User: Which surface of the target, a cupin type-2 domain-containing protein, does this 79-residue minibinder cover?

Target: MSYTKANYRDVDELAGALHFMRGPLECDKVGFTVVECDPNWEGKKHDHVELDHEEVYFLVSGSATMVVEGETVELEPGDAIRVSPEDTRQLRNGDEESTLIIAGAP

Starting binder: SKNYLLDELKEKVYEELEKELKKLGAKVVEIADFLFHISFDGGSVQVYVTDKKRIAMDKYRSIAKNVLDTILRVIKKFQ

Here is the predicted structure of the unmutated complex.
Amino acid sequence: MSYTKANYRDVDELAGALHFMRGPLECDKVGFTVVECDPNWEGKKHDHVELDHEEVYFLVSGSATMVVEGETVELEPGDAIRVSPEDTRQLRNGDEESTLIIAGAP
Amino acid sequence: SKNYLLDELKEKVYEELEKELKKLGAKVVEIADFLFHISFDGGSVQVYVTDKKRIAMDKYRSIAKNVLDTILRVIKKFQ
């Protein structure tokens, strides 16, 4: 019996946009990240082979592009994209502020 | 405490984590910018360096005590 509540606005930002909630929420099995991007922000190109995590990126507001294994995928609010752990991905923001959620497991 | 630039702090934290945790048989990998994955026999944990130069760690129940104590010592050294 327990829950943990946290507001991402109270979480220190990382890499200019990322708010990692796993720690503040004390999660055991799921990652949860809130991303608030300034215009033209670009994330680091990376994969999650080491973690063997499946990730879903969900665009809440604004506009963004995901580059997955060299293929450009445009996102509109409401779009979700699942990325396999071995696939290289990079999030790129557009000309306006954007908010995304990234969920990952195991 | 020394006032590091953000990239310098990341490098120093990585170096100290790797040095000290290697003694315990743990492996430290920077899996994304400013995010370190630490794996050891029976578990793993993540440590990250925030833009405010704070060092954060996952808070969960299943960290071997010697690994936890080592990470906390490194965090304290750089805060």

Reply: Mostly loops. The target presents acidic Asp12 and Glu13, a hydrophobic patch at Leu14 and Phe20, helical Arg22, and a stretch including Lys44, Glu50 and Leu51. The binder meets them with four strands and their loops. All structures and binding outcomes here are computed predictions, not measurements.

User: In the first round, do the binder edits I31T and A32L damage binding?

Reply: They don't; predicted binding improves greatly, and this becomes the working design. On the first strand, Ile31 rests against target Leu51, whereas Thr31 only grazes target His46 and Asp47. Leu32 settles against target His46, which alanine hardly reaches. Binder Tyr60 gains contact with target Leu51, though salt bridges to target Arg22 and Asp28 disappear. This round cannot separate the two edits.

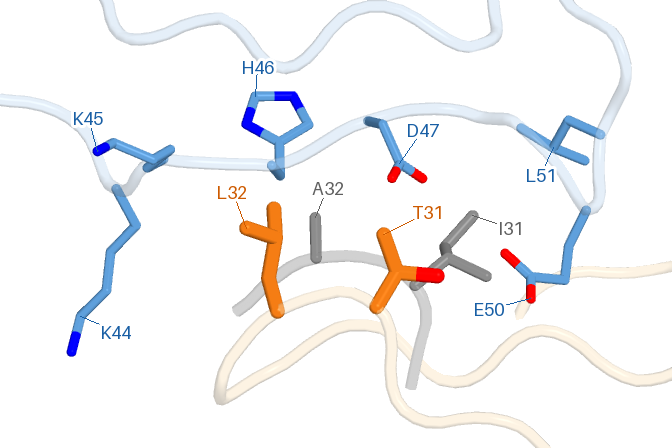
I31T and A32L near target Lys44, His46, Asp47 and Leu51, with old side chains gray, new ones orange and target residues blue. Only one of the repeated predictions is pictured each time, with dashes for its possible hydrogen bonds; the text goes by what most predictions agree on, which may be fewer bonds.

User: Does R54A retain, exceed or fall short of the working design's binding?

Reply: It falls far short in the prediction. Arg54, on the fourth strand, forms a salt bridge with target Asp12. With alanine, no reliable bound arrangement emerges, suggesting that this charge pair anchors the binder.

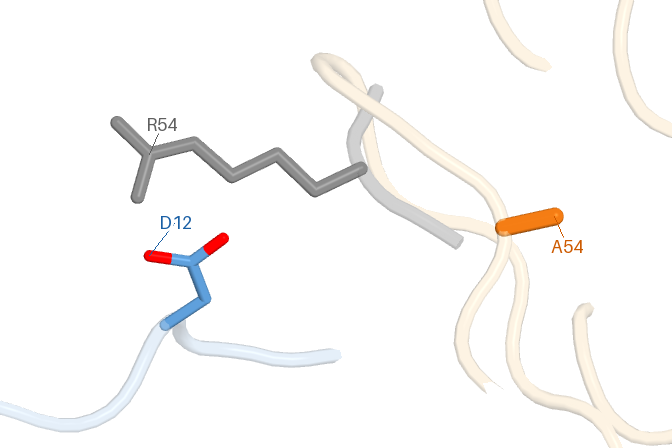
R54A laid onto the earlier design's pose, beside target Asp12.

User: How do D58L and K59Y affect the favorability of binding?

Reply: Computed favorability drops sharply. On the fourth strand, Asp58 lies against target Arg22, and the backbone of Lys59 hydrogen-bonds to it. The variant cannot be placed with confidence. Two bulky, uncharged replacements may suit this polar spot poorly, but either could be responsible.

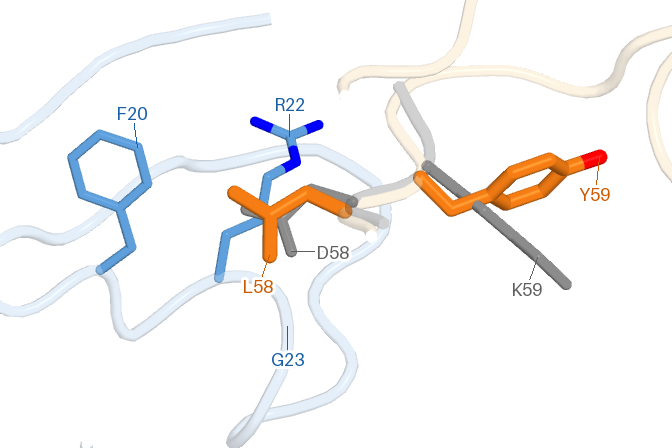
D58L and K59Y laid onto the earlier design's pose, near target Phe20, Arg22 and Gly23.

User: Do E30K and L72E hurt or help?

Reply: They help predicted binding greatly, and both join the working design. Neither position 30, on the first strand, nor 72, on the second helix, touches the target steadily before or after. Binder Leu32 gains contact with target Lys44, while binder Asp33 loses its salt bridge to that lysine. These contacts don't explain so large a gain.

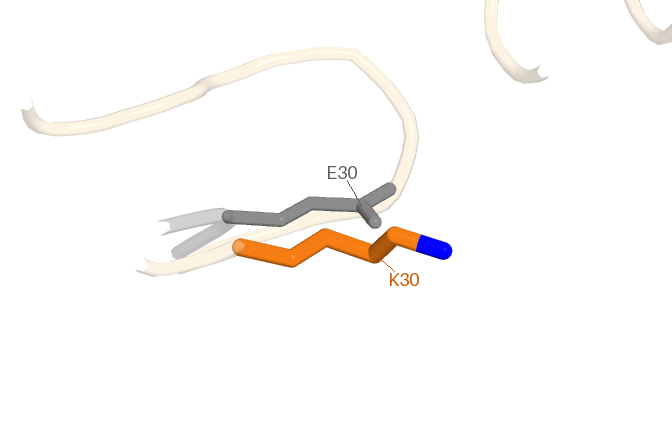
E30K, with no target residue close enough to draw.

User: With F34Y and D58N, is binding less or more avid?

Reply: Less avid, as modelled. In the binder's loop, Tyr34 covers target Leu14, Ala15 and Leu18 as phenylalanine does, and Asn58 stays against target Arg22. Binder Gln46 loses target Leu51. A hydroxyl in a greasy patch could be costly, as could removing a negative charge beside arginine.

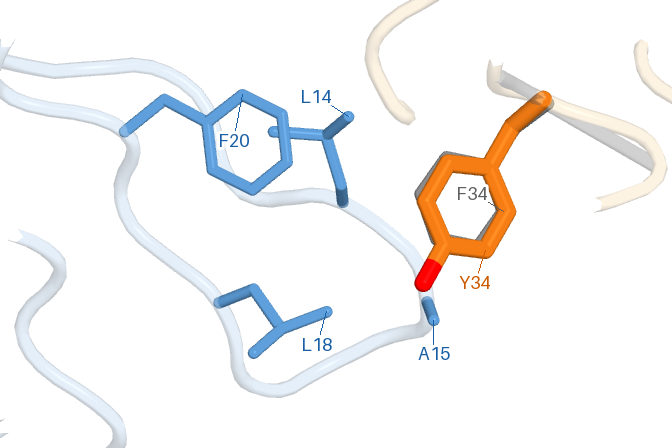
F34Y among target Leu14, Ala15, Leu18 and Phe20.

User: Does D51I damage binding?

Reply: It does; predicted binding suffers. This loop position keeps its backbone hydrogen bond with target Glu13, but isoleucine cannot reproduce aspartate's hydrogen bonds to the backbone of target Ala15 and Gly16. Those apparently outweigh any relief from repulsion by the same glutamate.

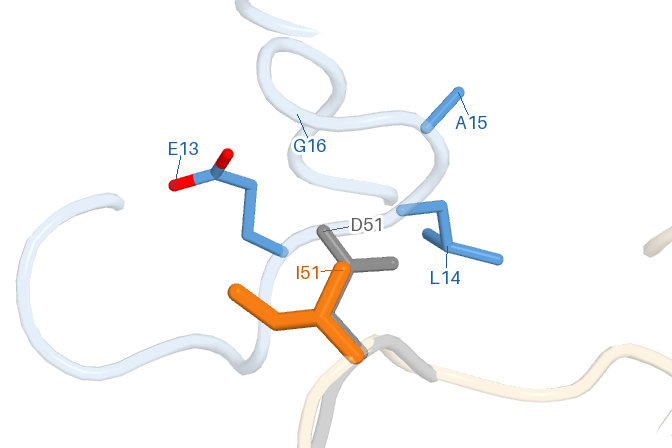
D51I beside target Glu13, Leu14, Ala15 and Gly16.

User: Does L35T with D58E match, exceed or fall short of the working design?

Reply: Its expected binding falls short. Position 35, on the second strand, still meets target Phe20, and position 58 still meets target Arg22. However, binder Thr31 loses target His46, and binder Gln46 loses target Leu51. Small, polar threonine may cover the phenyl ring less well than leucine, though its effect isn't isolated.

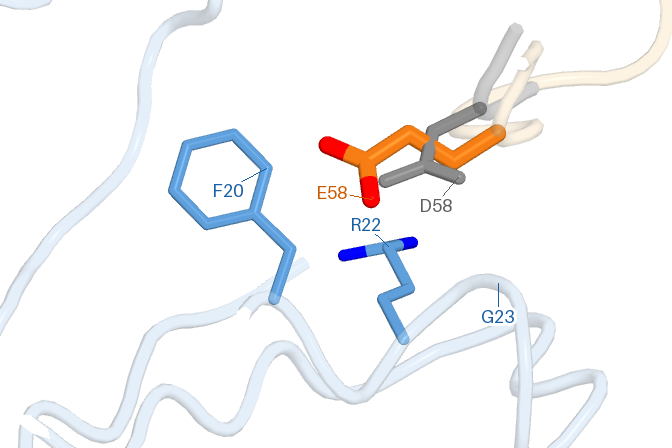
D58E near target Phe20, Arg22 and Gly23.

User: What happens to favorability with L35R and Y60V?

Reply: It falls steeply in the prediction. Arg35 keeps leucine's contact with target Phe20 but brings charge to a hydrophobic patch. On the fourth strand, Val60 touches target Arg22 without reaching target Leu51 as tyrosine does. Binder Thr31 and Leu32 also lose target His46. Either edit could contribute.

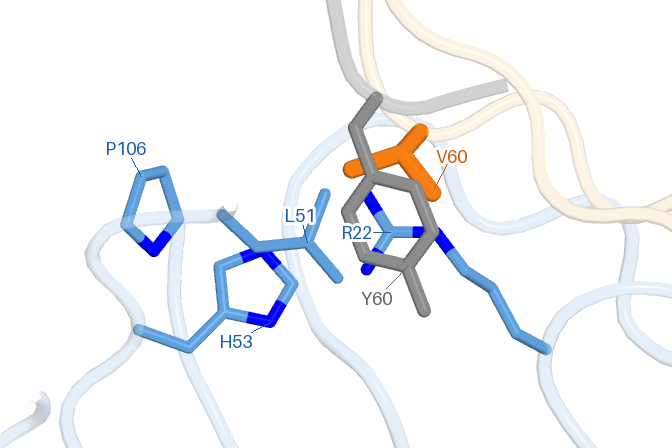
Y60V with target Arg22, Leu51, His53 and Pro106.

User: Does V29H help or hurt?

Reply: Neither; computed binding is about the same, so valine stays. Both side chains rest against target Glu50 from the first strand, suggesting some tolerance here.

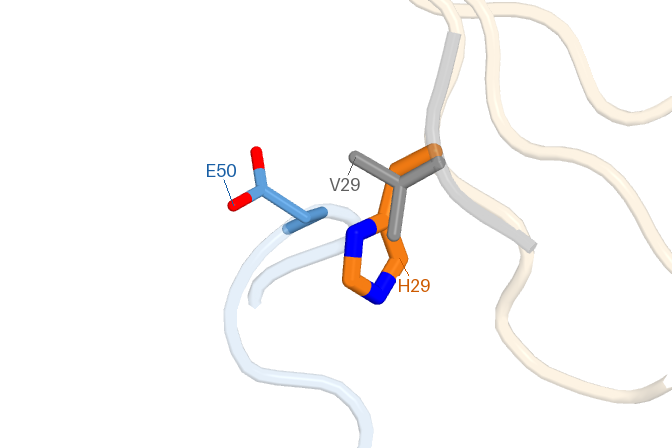
V29H beside target Glu50.

User: Do L32R and K52H make binding more or less avid?

Reply: Less avid, by prediction. Arg32 keeps leucine's contacts with target Lys44 and His46, but may be repelled by the lysine. In the loop, His52 stays against target Asp12 and adds a hydrogen bond, while probably giving up a positive charge near that acid. Binder Thr31 also loses target His46. The edits' shares are unresolved.

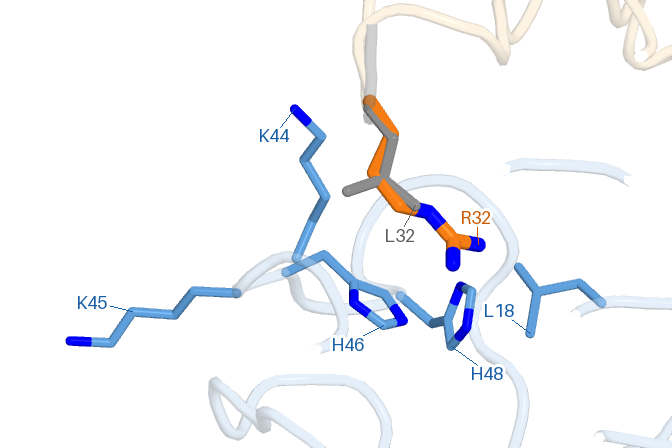
L32R near target Leu18, Lys44, His46 and His48.

User: Are K27Y and V49Y damaging?

Reply: They are; modelled binding suffers badly. On the first strand, Tyr27 loses lysine's salt bridge with target Glu50. On the third, Tyr49 only brushes target Leu14, as valine does. The binder shifts, and its Phe34 leaves target Leu14 and Ala15. Lost charge, added bulk or both may be the cause.

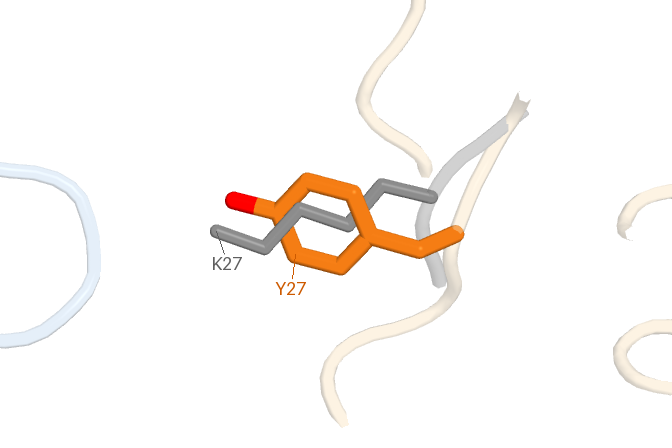
K27Y with the old binder laid onto the new pose and no target residue close enough to draw.

User: Does S39Y with D58E retain the working design's binding, exceed it or fall short?

Reply: It is predicted to fall short. Tyr39, on the second strand, skims target Glu50 just as serine does. Glu58 keeps target Arg22 and adds a hydrogen bond to the backbone of target Gly23. Meanwhile, binder His37 and Gln46 lose target Glu50 and Leu51, respectively, perhaps because tyrosine crowds them.

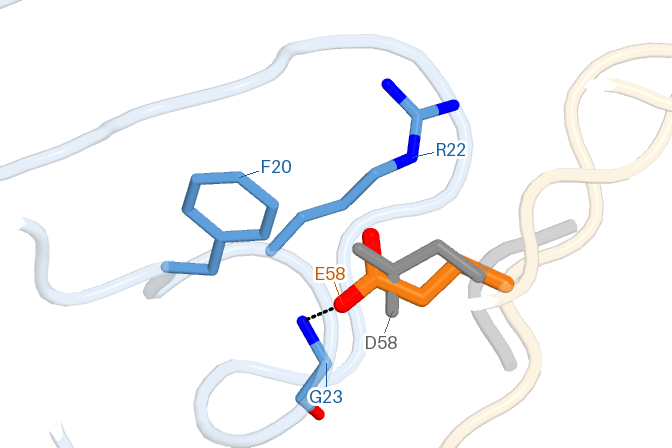
D58E alongside target Phe20, Arg22 and Gly23.

User: How does K59I affect favorability?

Reply: Predicted favorability goes up, and the edit enters the working design. Lys59 scarcely reaches target Arg22 at this stage, whereas Ile59 hydrogen-bonds to it through the backbone. Lysine makes that bond in an earlier design, so it doesn't require isoleucine. The branched side chain may steady the strand, or removing a positive charge near arginine may help.

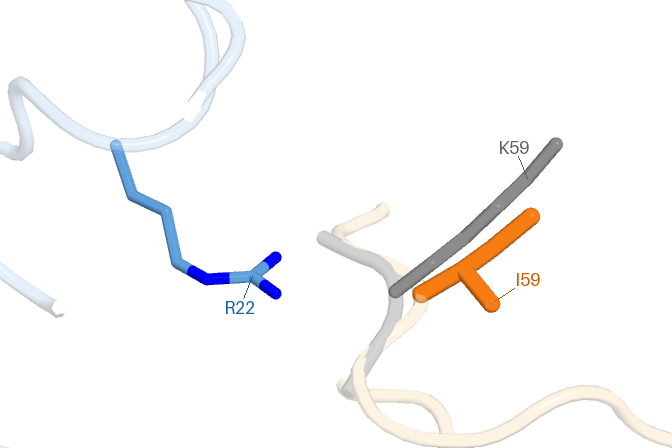
K59I beside target Arg22.

User: Does T31I hurt or help?

Reply: Neither, as computed, so threonine stays. Isoleucine keeps target His46 and adds target Glu50, while binder Leu35 and Arg54 lose packing against target Phe20 and Asp12. This hints that A32L matters more in the first round, although the surrounding sequence now differs.

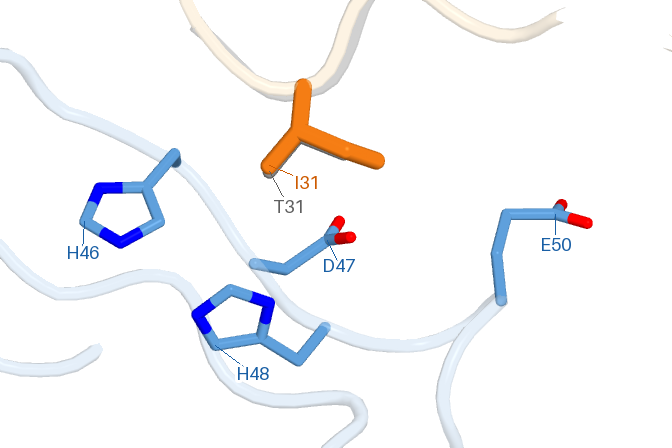
T31I near target His46, Asp47, His48 and Glu50.

User: With F34H and D58A, is binding less or more avid?

Reply: Far less avid in the prediction. Binder Phe34 covers target Leu14, Ala15 and Leu18, but the smaller, more polar histidine keeps only Leu14. Ala58 rests against target Arg22, which aspartate only grazes here, and binder Ile59 loses its backbone hydrogen bond to that arginine. Uncovering the hydrophobic patch is a plausible cause, though D58A may share the blame.

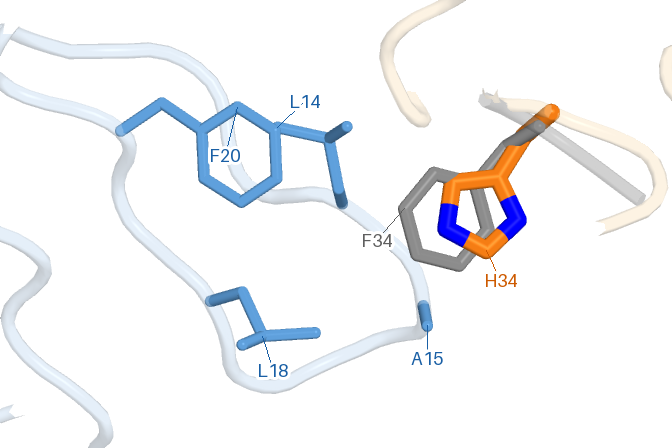
F34H among target Leu14, Ala15, Leu18 and Phe20.

User: Do D58E and R61M damage binding?

Reply: They don't; predicted binding is about level, and neither edit is kept. Aspartate hardly touches the target here, whereas Glu58 forms a salt bridge with target Arg22 and a hydrogen bond to the backbone of target Gly23. Further along the strand, Met61 loses arginine's faint contacts with target Glu50 and Leu51, and binder Arg54 loses packing against target Asp12. Gains and losses may cancel.

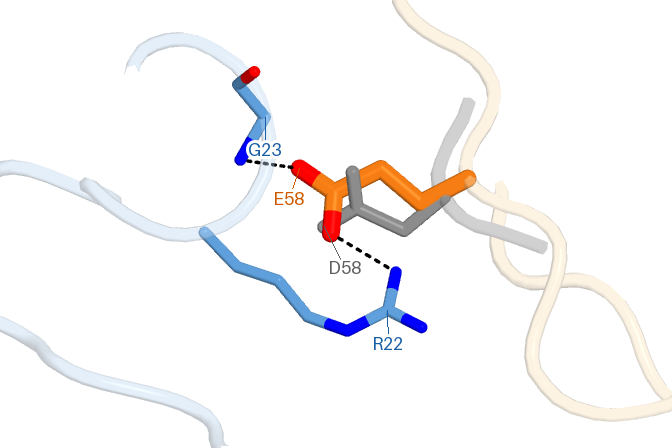
D58E beside target Arg22 and Gly23.

User: Which design ranks best overall?

Reply: The one carrying E30K, I31T, A32L, K59I and L72E. Its predicted binding is far better than the starting binder's, and its interface is modelled with confidence.

Final binder: SKNYLLDELKEKVYEELEKELKKLGAKVVKTLDFLFHISFDGGSVQVYVTDKKRIAMDIYRSIAKNVLDTIERVIKKFQ

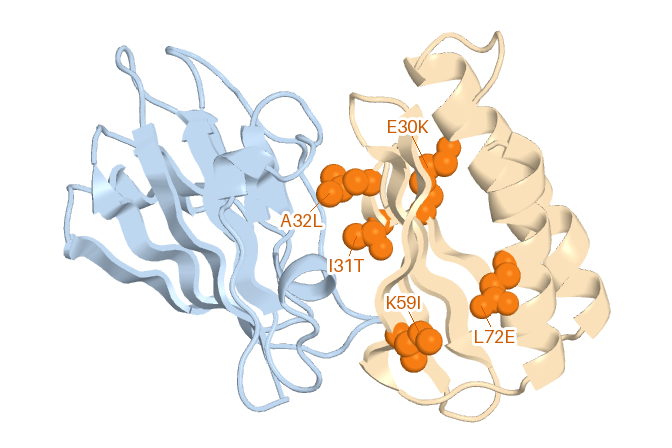
The whole final complex, with the target pale blue, the binder pale orange and the side chains that differ from the start as orange spheres.

User: What does this target want from a binder?

Reply: The predictions favor two polar anchors, each supported by a single edit: binder Arg54 pairing with target Asp12, and binder Asp51 hydrogen-bonding to the backbone of target Ala15 and Gly16. They also favor isoleucine over lysine at binder position 59, beside target Arg22.

Paired edits suggest, less firmly, a preference for hydrophobic cover: binder Phe34 over target Leu14, Ala15 and Leu18, binder Leu35 on target Phe20, binder Leu32 against target Lys44 and His46, and binder Tyr60 reaching target Leu51. Binder Lys30 and Glu72 are favored together despite making no steady contact, while positions 29 and 31 tolerate the alternatives tried.

The predictions argue against removing either anchor and, more tentatively, against polar or charged replacements at binder positions 32, 34 and 35, a small side chain at 60, or bulky tyrosine at 27, 39, 49 or 59.